# Notebook: an antibody Fv on a Flavobacterium limi surface

The target is the DUF6913 domain-containing protein from *Flavobacterium limi*. The binder is an antibody Fv, with heavy chain HC and light chain LC, each numbered sequentially.

Target sequence: MFLNYLKDFFIKKTLKNNLLNVKKEVFTSNVQTIGLLIDESDFSYSKLIIDELILNGITPGNIKVVVYRNKFRDKEEYEFPTFTKKHIDWNGEIKLPFLTEFIETEFDLLISYYDVQKPTLKLITNQSKAKFKVGFASIDKNINRWMINTSLSNYKLFVFELFKYLKNIK

Starting HC and LC sequences: VH: EVQLVESGGGLVQPGGSLRLSCAASGFYLSDYRIHWVRKAPGKGLEWVARIYAYQDITRYADSVKGRFTISADTSKNTAYLQMNSLRAEDTAVYYCSRRVNLAFTGLDYWGQGTLVTVSS VL: DIQMTQSPSSLSASVGDRVTITCRASQDIYNYLAWYQEKPGKAPKLLIYSASYLQSGVPSRFSGSRSGTDFTLTISSLQPEDFATYYCQQAYSKPLTFGQGTKVEIK

Modelled complex:
């Protein structure tokens, strides 16, 4: 409990400082590489979202996925790289190699598929070097460049609205 | 560049032991499943063991369970296969390979293999 | 254990031929199927992952398909470098299992 409180405090402080210094970049509509940051604490939509992206012309090998869960289930081996709050250091520092690599990758598009604000998830989205960031309207408007107003369970509509937007921006 | 390099193969008597190494470069070994697959003379490919160091999960084929141990040293970016109580049927070229995740099938990079010969 | 039955065990073909290799799973494995090419003295090479997706750097003459528990590797126009042994492999459940292989030989 105390360590989780400290993590949340330092993560929120880091987020506040980072959001004050965000640079805006011009987005292009030529999306080939996609990062998917998804909260699967309650429900697992990763494969379903990937299938919708493929149907919209994305090559499967160009999709990288990292999954957040509130905690690991005992002895379960996860399909995609999965992390929890305990994998973030007490000062909010990220040292997991797959998560660091995800953050440093300059995806054409980052999809932040979470509709509940969790400091850990917002930190990853904020620190990502993706060229364009999309997420849910329920998340702090300064985290994502574009926001889609739908529910977590309605992944088909989310992807439909995303690609409708991408086609309209040249 | 992604590379896997096996070493430690050789000639050993039945009942003996060998330790194989799989040195990884171009990626963090703990982020991937590292597999050992062998090809015996005149036979096809046979899966032997795997490790997912991040979750500390290991799996073995029934034919080697209790005799072989897979491990990893993440500071050296290297996986190991400790082979004990070796038998003639363990004679094979041993490959290490990697798998990205469980959702997409495929061992996308392989080493060149190391030969293990179990003979008196 | 899931058994993977490949057919044929060998075939002879000429450059330019369409080649089809089949693999049948002993139970439903969904799309958890990969295809590999093995040449003498070389490590296996991934061709197809998740039943139908082409691995990066693999020529487009290779394709994979699924019908229930039956899986097919197709080479649309055989090239000299395609004479090799091909293996299917399921990754639906442990242990991972390979088909026995299909040797493609020059006619």
């Amino acid at each position: 409990m105390f360590l989780n409180y400290l993590k949340d405090f330092f993560i929120k402080k880091t987020l506040k400082n980072n959001l004050l210094n965000v640079k805006k970049e011009v987005f292009t509509s030529n999306v080939q590489t996609i990062g998917l940051l998804i909260d699967e604490s309650d429900f697992s939509y990763s494969k379903l979202i990937i299938d919708e992206l493929i149907l919209n012309g994305i090559t499967p090998g160009n999709i990288k996925v990292v999954v957040y869960r509130n905690k690991f289930r005992d002895k379960e081996e996860y399909e995609f790289p999965t992390f929890t709050k305990k994998h973030i250091d007490w000062n909010g520092e990220i040292k997991l190699p797959f998560l660091t690599e995800f953050i440093e990758t300059e995806f054409d598009l980052l999809i932040s598929y979470y509709d509940v604000q969790k400091p850990t998830l917002k930190l990853i989205t904020n620190q990502s070097k993706a060229k364009f960031k999309v997420g849910f309207a329920s998340i702090d408007k300064n985290i994502n460049r574009w926001m889609i107003n739908t529910s977590l369970s309605n992944y088909k509509l989310f992807v439909f609205e995303l690609f409708k937007y991408l086609k309209n921006i040249k | 560049e992604v590379q896997l390099v096996e070493s430690g193969g050789g000639l050993v008597q039945p009942g003996g032991s060998l330790r194989l190494s799989c040195a990884a470069s171009g990626f963090y070994l703990s982020d991937y499943r590292i597999h050992w697959v062998r090809k015996a003379p005149g036979k096809g490919l046979e899966w032997v063991a795997r490790i997912y160091a991040y979750q500390d999960i290991t799996r073995y084929a029934d034919s080697v369970k209790g005799r072989f141990t897979i491990s990893a040293d993440t500071s050296k970016n290297t996986a190991y296969l400790q082979m004990n109580s070796l038998r003639a049927e363990d004679t094979a070229v041993y490959y290490c390979s990697r798998r990205v995740n469980l959702a997409f099938t495929g061992l996308d990079y392989w080493g060149q293999g190391t030969l293990v010969t179990v003979s008196s | 254990d899931i058994q993977m039955t490949q057919s044929p065990s060998s075939l002879s073909a000429s450059v330019g031929d369409r080649v089809t290799i089949t693999c049948r799973a002993s139970q439903d494995i969904y799309n958890y199927l990969a295809w590999y090419q093995e040449k003498p003295g070389k490590a296996p090479k991934l061709l197809i992952y998740s039943a139908s997706y082409l691995q990066s750097g693999v020529p487009s003459r290779f394709s994979g398909s699924r019908s229930g528990t039956d899986f097919t590797l197709t080479i649309s126009s055989l090239q000299p470098e395609d004479f090799a042994t091909y293996y299917c492999q399921q990754a639906y459940s442990k242990p991972l299992t390979f088909g026995q292989g299909t040797k493609v030989e020059i006619k």

The covered surface has an acidic edge, a greasy pocket and a proline corner. At the edge, target Glu77 faces HC Arg33 and Arg50. In the pocket, target Phe72, His87, Leu96 and Phe98 surround HC Tyr54. At the corner, target Pro60 and Gly61 meet LC Tyr49, with LC Tyr53 also on Pro60. Nearby, HC Phe104 rests on target Ile50.

All structures and outcomes here are computed, not measured: each variant is judged on its modelled complex and how favorable that interface looks.

## HC Y54N + LC Y49P

HC Tyr54, in CDR-H2, fills the pocket and hydrogen-bonds to target His87 and the backbone of Thr82. LC Tyr49, a framework residue, packs on target Pro60 and hydrogen-bonds to the backbone of Gly61. The variant falls far behind the running best in the prediction, so neither swap is kept. The model settles on no reliable pose, leaving no new contacts to read. Losing aromatic rings at both sites probably hurts, but the shares cannot be separated.

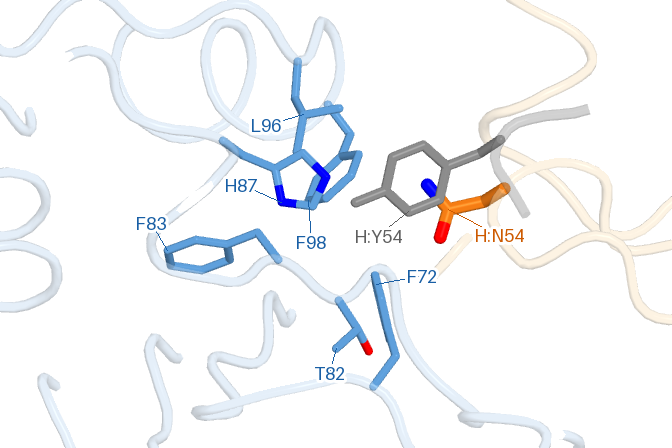
HC Y54N close-up, old side chain gray, new one orange, and target Phe72, Thr82, Phe83, His87, Leu96 and Phe98 blue. These views use one predicted model apiece and draw its polar contacts as dashes; the text goes by what most predictions agree on, which may be fewer bonds.

## HC Y52R + Y54D + F104Y

HC Tyr52 only grazes target Glu77 and Pro81. Tyr54 holds the pocket as before, and Phe104, in CDR-H3, packs on target Ile50. This variant strongly underperforms in silico, and the running best stays. Again the predicted pose is unreliable. Asp54 lacks the aromatic ring that suits a greasy pocket, a likely problem, though the other swaps may contribute.

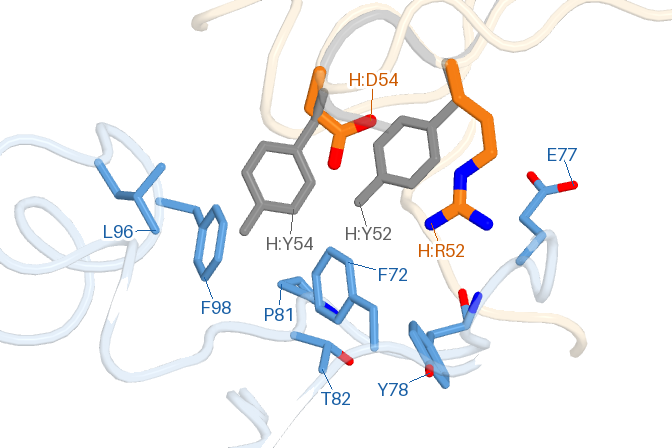
HC Y52R and Y54D laid onto the earlier design's pose, with target Phe72, Glu77, Tyr78, Pro81, Thr82, Leu96 and Phe98.

## HC R33K

HC Arg33, in CDR-H1, packs on target Glu77, forms a salt bridge with it and hydrogen-bonds to the backbone of Tyr78. The swap is a plain predicted loss and is dropped. Yet Lys33 keeps all of those contacts, and HC Tyr54 even adds packing on target Thr82. The contacts do not explain the result.

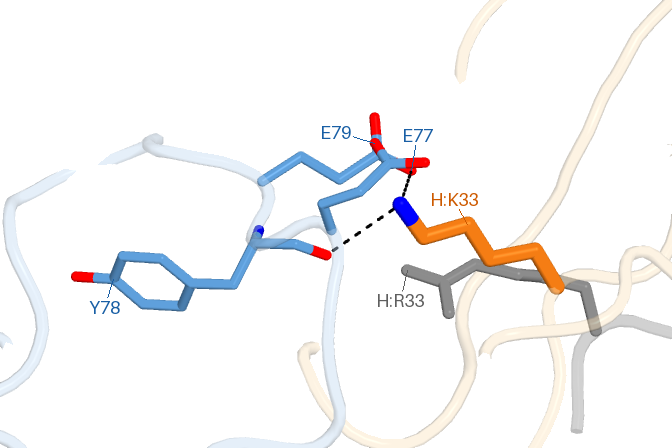
HC R33K beside target Glu77, Tyr78 and Glu79.

## HC Y54F

This variant takes only the hydroxyl from HC Tyr54, whose ring sits among target Phe72, His87, Leu96 and Phe98 and which hydrogen-bonds to His87 and the Thr82 backbone. It is predicted to diminish binding by a large margin, so Tyr54 stays. No trustworthy pose emerges. Phe keeps the ring but cannot make a side-chain hydrogen bond, which suggests the pocket needs the polar group too.

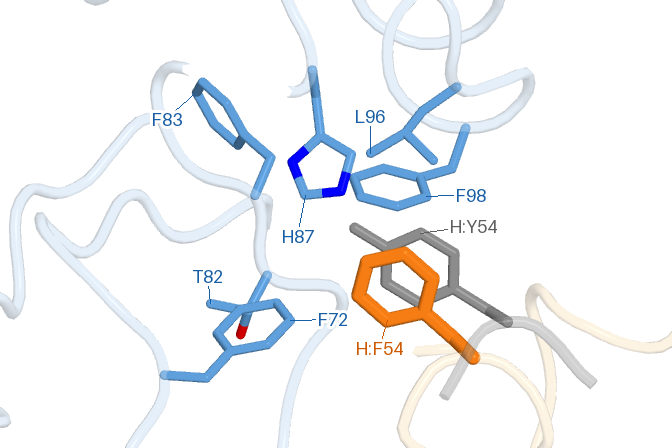
HC Y54F with target Phe72, Thr82, Phe83, His87, Leu96 and Phe98.

## HC A103P

HC Ala103, in CDR-H3, makes a small packing contact with target Glu79. The swap comes out plainly ahead in the prediction and is carried forward. Pro103 still packs on Glu79 and now reaches target Phe80 as well. Its larger nonpolar side chain probably suits that aromatic neighbor better.

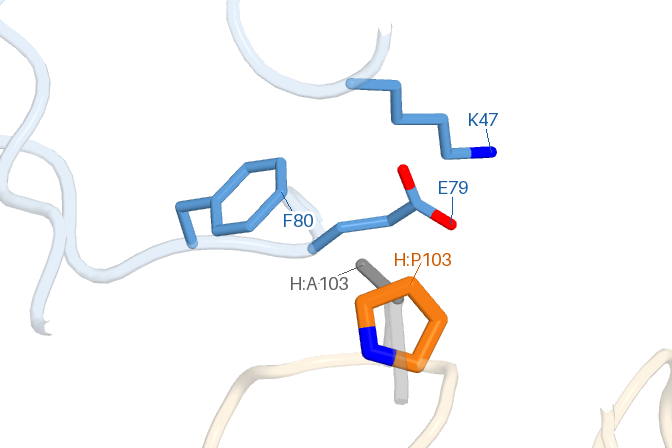
HC A103P near target Lys47, Glu79 and Phe80.

## HC D31S + F104Y

HC Asp31, in CDR-H1, packs on target Phe98 and hydrogen-bonds to its backbone, but its negative charge lies close to target Glu101. HC Phe104 has no steady target contact in the running best. The variant outperforms it in silico, and both swaps are kept. Ser31 merely brushes target Pro97 and Phe98, while Tyr104 packs on target Glu79. Relief of the like-charge repulsion may outweigh the lost contacts, though Tyr104 could equally be responsible.

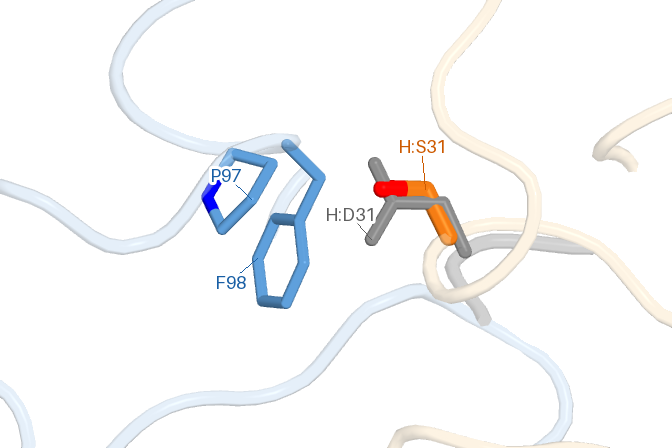
HC D31S beside target Pro97 and Phe98.

## HC R99H

HC Arg99, in CDR-H3, forms a salt bridge with target Glu79 and hydrogen-bonds to its backbone. Its replacement leaves the prediction essentially level, and the running best keeps Arg99. His99 has no steady target contact, while LC Tyr53 gains packing on target Thr59. That small gain may offset part of the loss, but the contacts do not fully account for the tie.

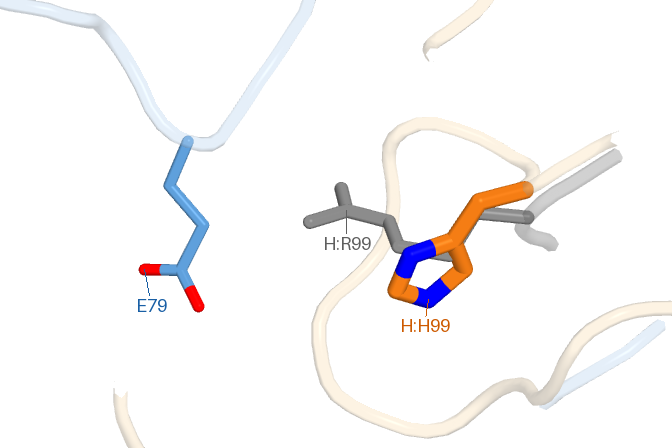
HC R99H beside target Glu79.

## HC S30I + I57H

HC Ser30, in CDR-H1, lightly touches target Pro97; HC Ile57, in CDR-H2, packs on Glu77. Together the swaps come out behind in the prediction and are dropped. Ile30 packs on Pro97, and His57 keeps Glu77 while adding a hydrogen bond to the Asp74 backbone. HC Gln55 also gains packing on target Phe72, but HC Arg33 no longer packs on Glu77. That disturbance at the acidic edge may matter; the other changes look favorable and explain nothing.

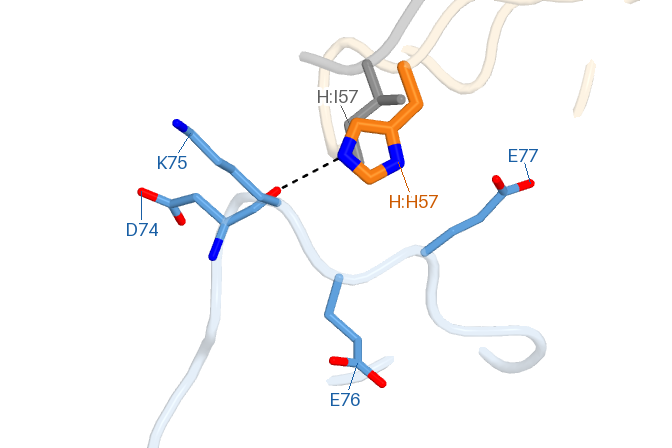
HC I57H among target Asp74, Lys75, Glu76 and Glu77.

## HC Y28H + L102V + T105P

HC Tyr28, in CDR-H1, packs on target Pro97. In CDR-H3, Leu102 packs on target Pro60, while Thr105 has no steady target contact. The variant is predicted to boost binding by a large margin, and all its swaps are carried forward.

His28 stays on Pro97, Val102 moves to target Gly61 and Lys64, and Pro105 still touches nothing steadily. HC Pro103 leaves Glu79 and gains packing on target Ile50, Pro60 and Ile63. HC Arg99 loses its salt bridge with Glu79. The better nonpolar burial of Pro103 is a plausible source of the gain, but no single swap can claim it.

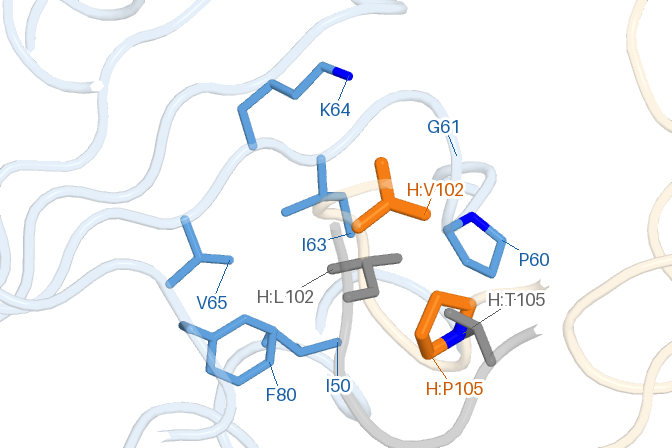
HC L102V and T105P near target Ile50, Pro60, Gly61, Ile63, Lys64, Val65 and Phe80.

## HC R50H + R59N + LC Y53Q

HC Arg50 and Arg59, both in CDR-H2, form salt bridges with target Glu77. LC Tyr53, in CDR-L2, packs on target Thr59 and Pro60. The prediction barely distinguishes this variant from the running best, which stays unchanged. His50 and Asn59 hydrogen-bond to Glu77, and Gln53 keeps only Pro60. HC Arg33 loses its hydrogen bond to the Glu79 backbone, but LC Lys94 forms a new salt bridge with Glu77. That fresh positive charge may compensate for the missing arginines.

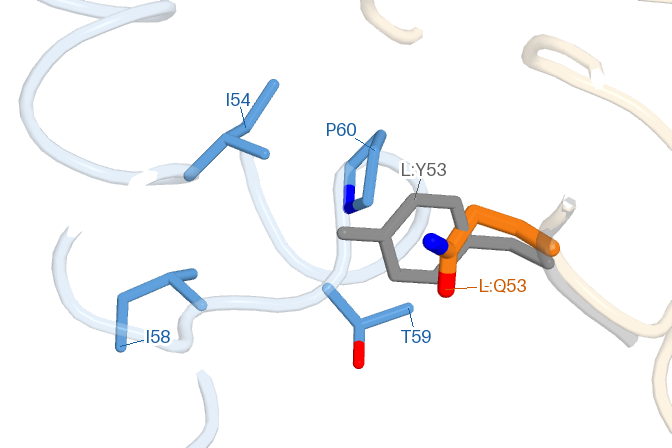
LC Y53Q near target Ile54, Ile58, Thr59 and Pro60.

## HC Y52N + Y104L

HC Tyr52 grazes target Glu77, Tyr78 and Pro81. HC Tyr104 now hydrogen-bonds to target Asp51 and packs on Ile54. The variant is a large predicted loss and goes no further. Asn52 still grazes Glu77, but Leu104 finds no steady contact. HC Arg33 and LC Tyr32 lose hydrogen bonds to Glu79, at its backbone and side chain respectively, while HC Ser31 gains packing and a backbone-directed hydrogen bond at Phe98. Leu cannot hydrogen-bond to Asp51 through its side chain, a likely part of the cost.

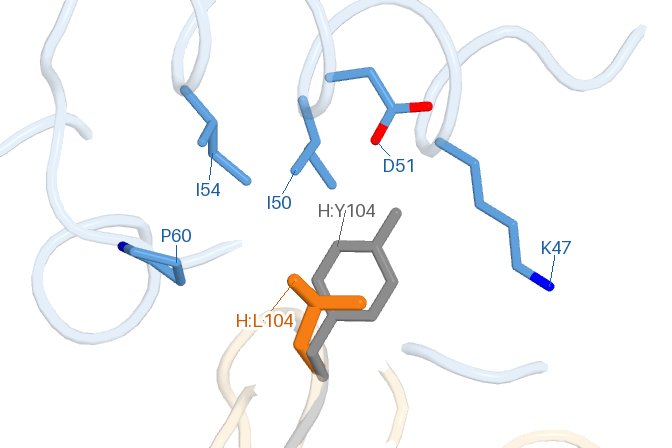
HC Y104L near target Lys47, Ile50, Asp51, Ile54 and Pro60.

## HC R33S + R59Y + Y104K

HC Arg33 packs on and salt-bridges target Glu77, with hydrogen bonds to the backbone of Tyr78 and Glu79. HC Arg59 also salt-bridges Glu77, and HC Tyr104 holds Asp51 and Ile54. In silico, the variant underperforms severely, and the running best remains. Its pose is too uncertain to supply contacts. Removing positive charge opposite Glu77 is a reasonable suspect, but the swaps are not separated.

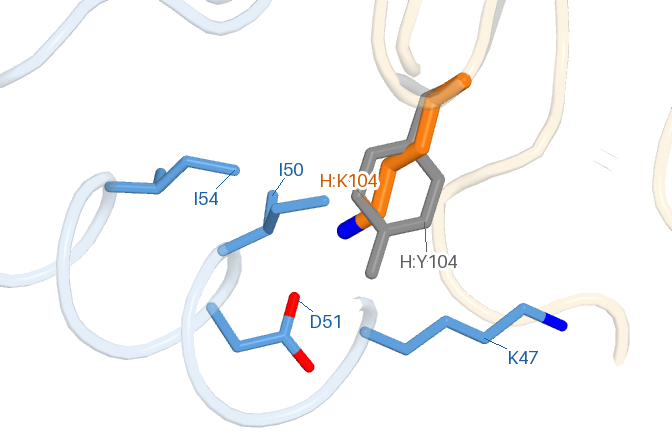
HC Y104K near target Lys47, Ile50, Asp51 and Ile54.

## HC V102R + P103M

HC Val102 packs on target Gly61 and Lys64; HC Pro103 packs on Ile50, Pro60, Ile63 and Phe80. The pair is predicted to diminish binding plainly and is dropped. Arg102 turns up on Glu79, and Met103 retains only Phe80. HC Tyr104 trades Asp51 and Ile54 for a hydrogen bond to the Pro60 backbone, and HC Arg33 loses its Glu79 hydrogen bond. New packing by HC Tyr52 on Glu77 and HC Asn101 on Phe80 does not make up the difference. Reduced nonpolar contact at position 103 probably contributes.

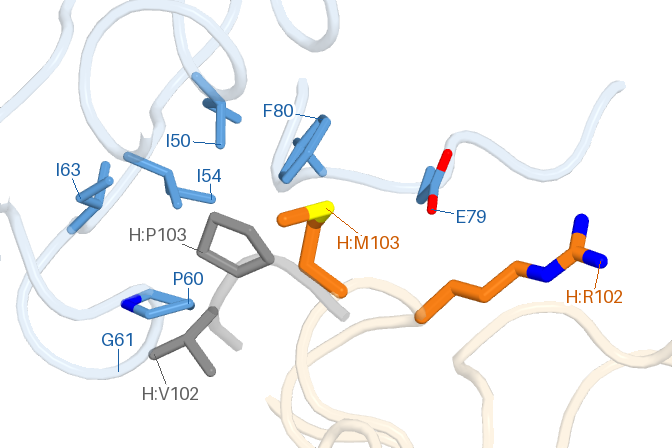
HC V102R and P103M with target Ile50, Ile54, Pro60, Gly61, Ile63, Glu79 and Phe80.

## HC H28Y + S31N + Y104F

HC His28 packs on target Pro97, Ser31 skims Pro97 and Phe98, and Tyr104 hydrogen-bonds to Asp51 while packing on Ile54. The variant comes out plainly behind in the prediction, leaving the running best intact. Tyr28 keeps Pro97, and Asn31 gains packing on Pro97 and Phe98 plus a hydrogen bond to the Phe98 backbone. Phe104 keeps Ile54 but loses Asp51. The missing hydroxyl is the likeliest cost, though the swaps are not isolated.

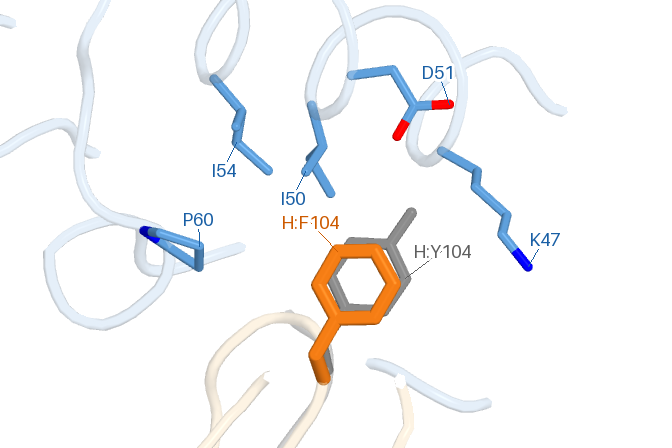
HC Y104F with target Lys47, Ile50, Asp51, Ile54 and Pro60.

## HC Y52I + Y104V + LC Y49T

HC Tyr52 grazes Glu77, Tyr78 and Pro81, and HC Tyr104 holds Asp51 and Ile54. LC Tyr49 packs on Pro60 and Gly61 and hydrogen-bonds to the Gly61 backbone. A large predicted loss follows, and nothing is kept. The whole pose shifts: Ile52 packs on Glu77, while Val104 and Thr49 reach only Pro60. HC His28 and Ser30 gain contacts at Glu101 and Phe98, but HC Arg33 loses its packing on Glu77 and its Glu79 hydrogen bond, and HC Tyr54 loses its bond to His87. Replacing tyrosines with smaller side chains probably weakens the fit.

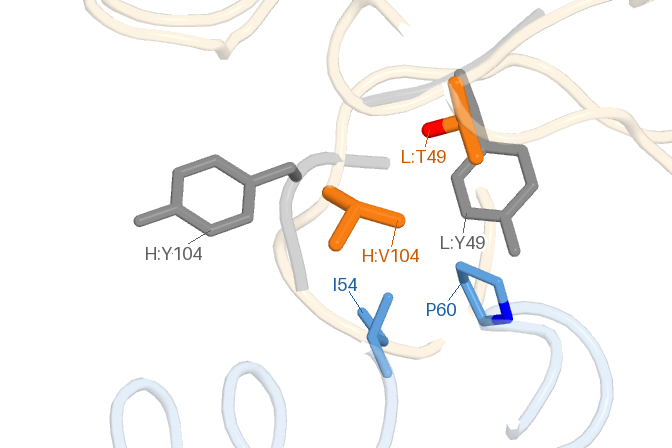
HC Y104V and LC Y49T, the old binder laid onto the new pose, with target Ile54 and Pro60.

## HC H28L + Y32G + P103V

HC His28 packs on target Pro97, Tyr32 skims Glu101, and Pro103 packs on Ile50, Pro60, Ile63 and Phe80. The variant underperforms by a wide margin in silico and is set aside. Leu28 keeps Pro97, Gly32 touches nothing steadily, and Val103 loses Ile63. HC Val102 swaps Gly61 for Phe80, and HC Tyr52 gains packing on Glu77. HC Arg33 no longer packs on Glu77, nor HC Tyr54 on His87. The contacts suggest a loosened interface without identifying the swap responsible.

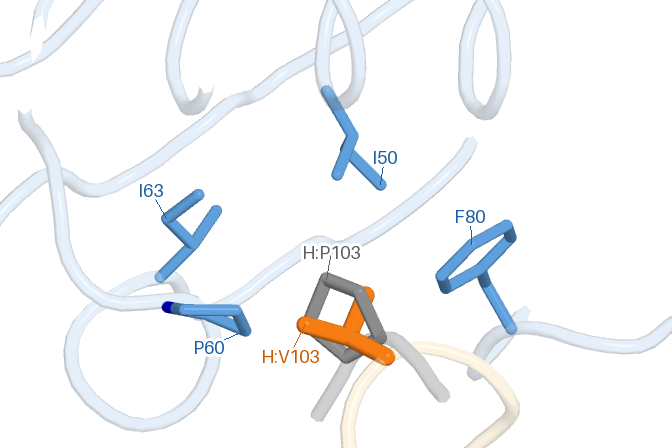
HC P103V near target Ile50, Pro60, Ile63 and Phe80.

## The design left standing

The overall best is the variant that brought in HC Y28H + L102V + T105P, on top of A103P and D31S + F104Y. It is predicted to be far better than the start; real binding remains untested.

Final HC and LC sequences: VH: EVQLVESGGGLVQPGGSLRLSCAASGFHLSSYRIHWVRKAPGKGLEWVARIYAYQDITRYADSVKGRFTISADTSKNTAYLQMNSLRAEDTAVYYCSRRVNVPYPGLDYWGQGTLVTVSS VL: DIQMTQSPSSLSASVGDRVTITCRASQDIYNYLAWYQEKPGKAPKLLIYSASYLQSGVPSRFSGSRSGTDFTLTISSLQPEDFATYYCQQAYSKPLTFGQGTKVEIK

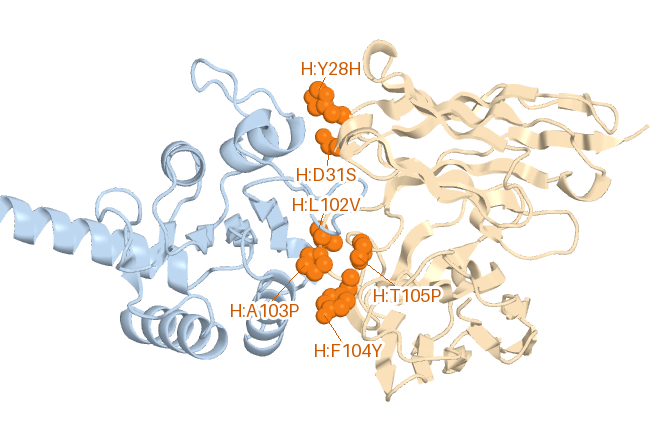
The whole final complex, target pale blue and binder pale orange, with side chains that differ from the start as orange spheres.

## What this target wants from a binder

The predictions most clearly favor tyrosine at HC 54: a ring for the greasy pocket and a hydroxyl for hydrogen bonding. Phe alone fails there; Asn and Asp fail in company.

At the acidic edge, they favor Arg at HC 33. Lys alone is worse despite similar contacts, and Ser loses in a combination. HC 50, 59 and 99 look more forgiving, provided that other contacts compensate. Near Glu101, avoiding negative charge at HC 31 is sensible but not proven in isolation.

In CDR-H3, a compact nonpolar residue suits HC 103. Pro beats Ala on its own, while Met and Val lose alongside other swaps. Tyr at HC 104 can pair packing on Ile54 with a hydrogen bond to Asp51; Phe, Leu, Val and Lys all appear in losing combinations. Val at HC 102 fits the large gain, but its share is unknown, as are those of His28 and Pro105.

At the proline corner, LC Tyr49 is best left alone, since Pro and Thr both accompany large losses. HC Tyr52 deserves similar caution: its contacts are slight, yet every variant that changes it fares far worse, always with other swaps present.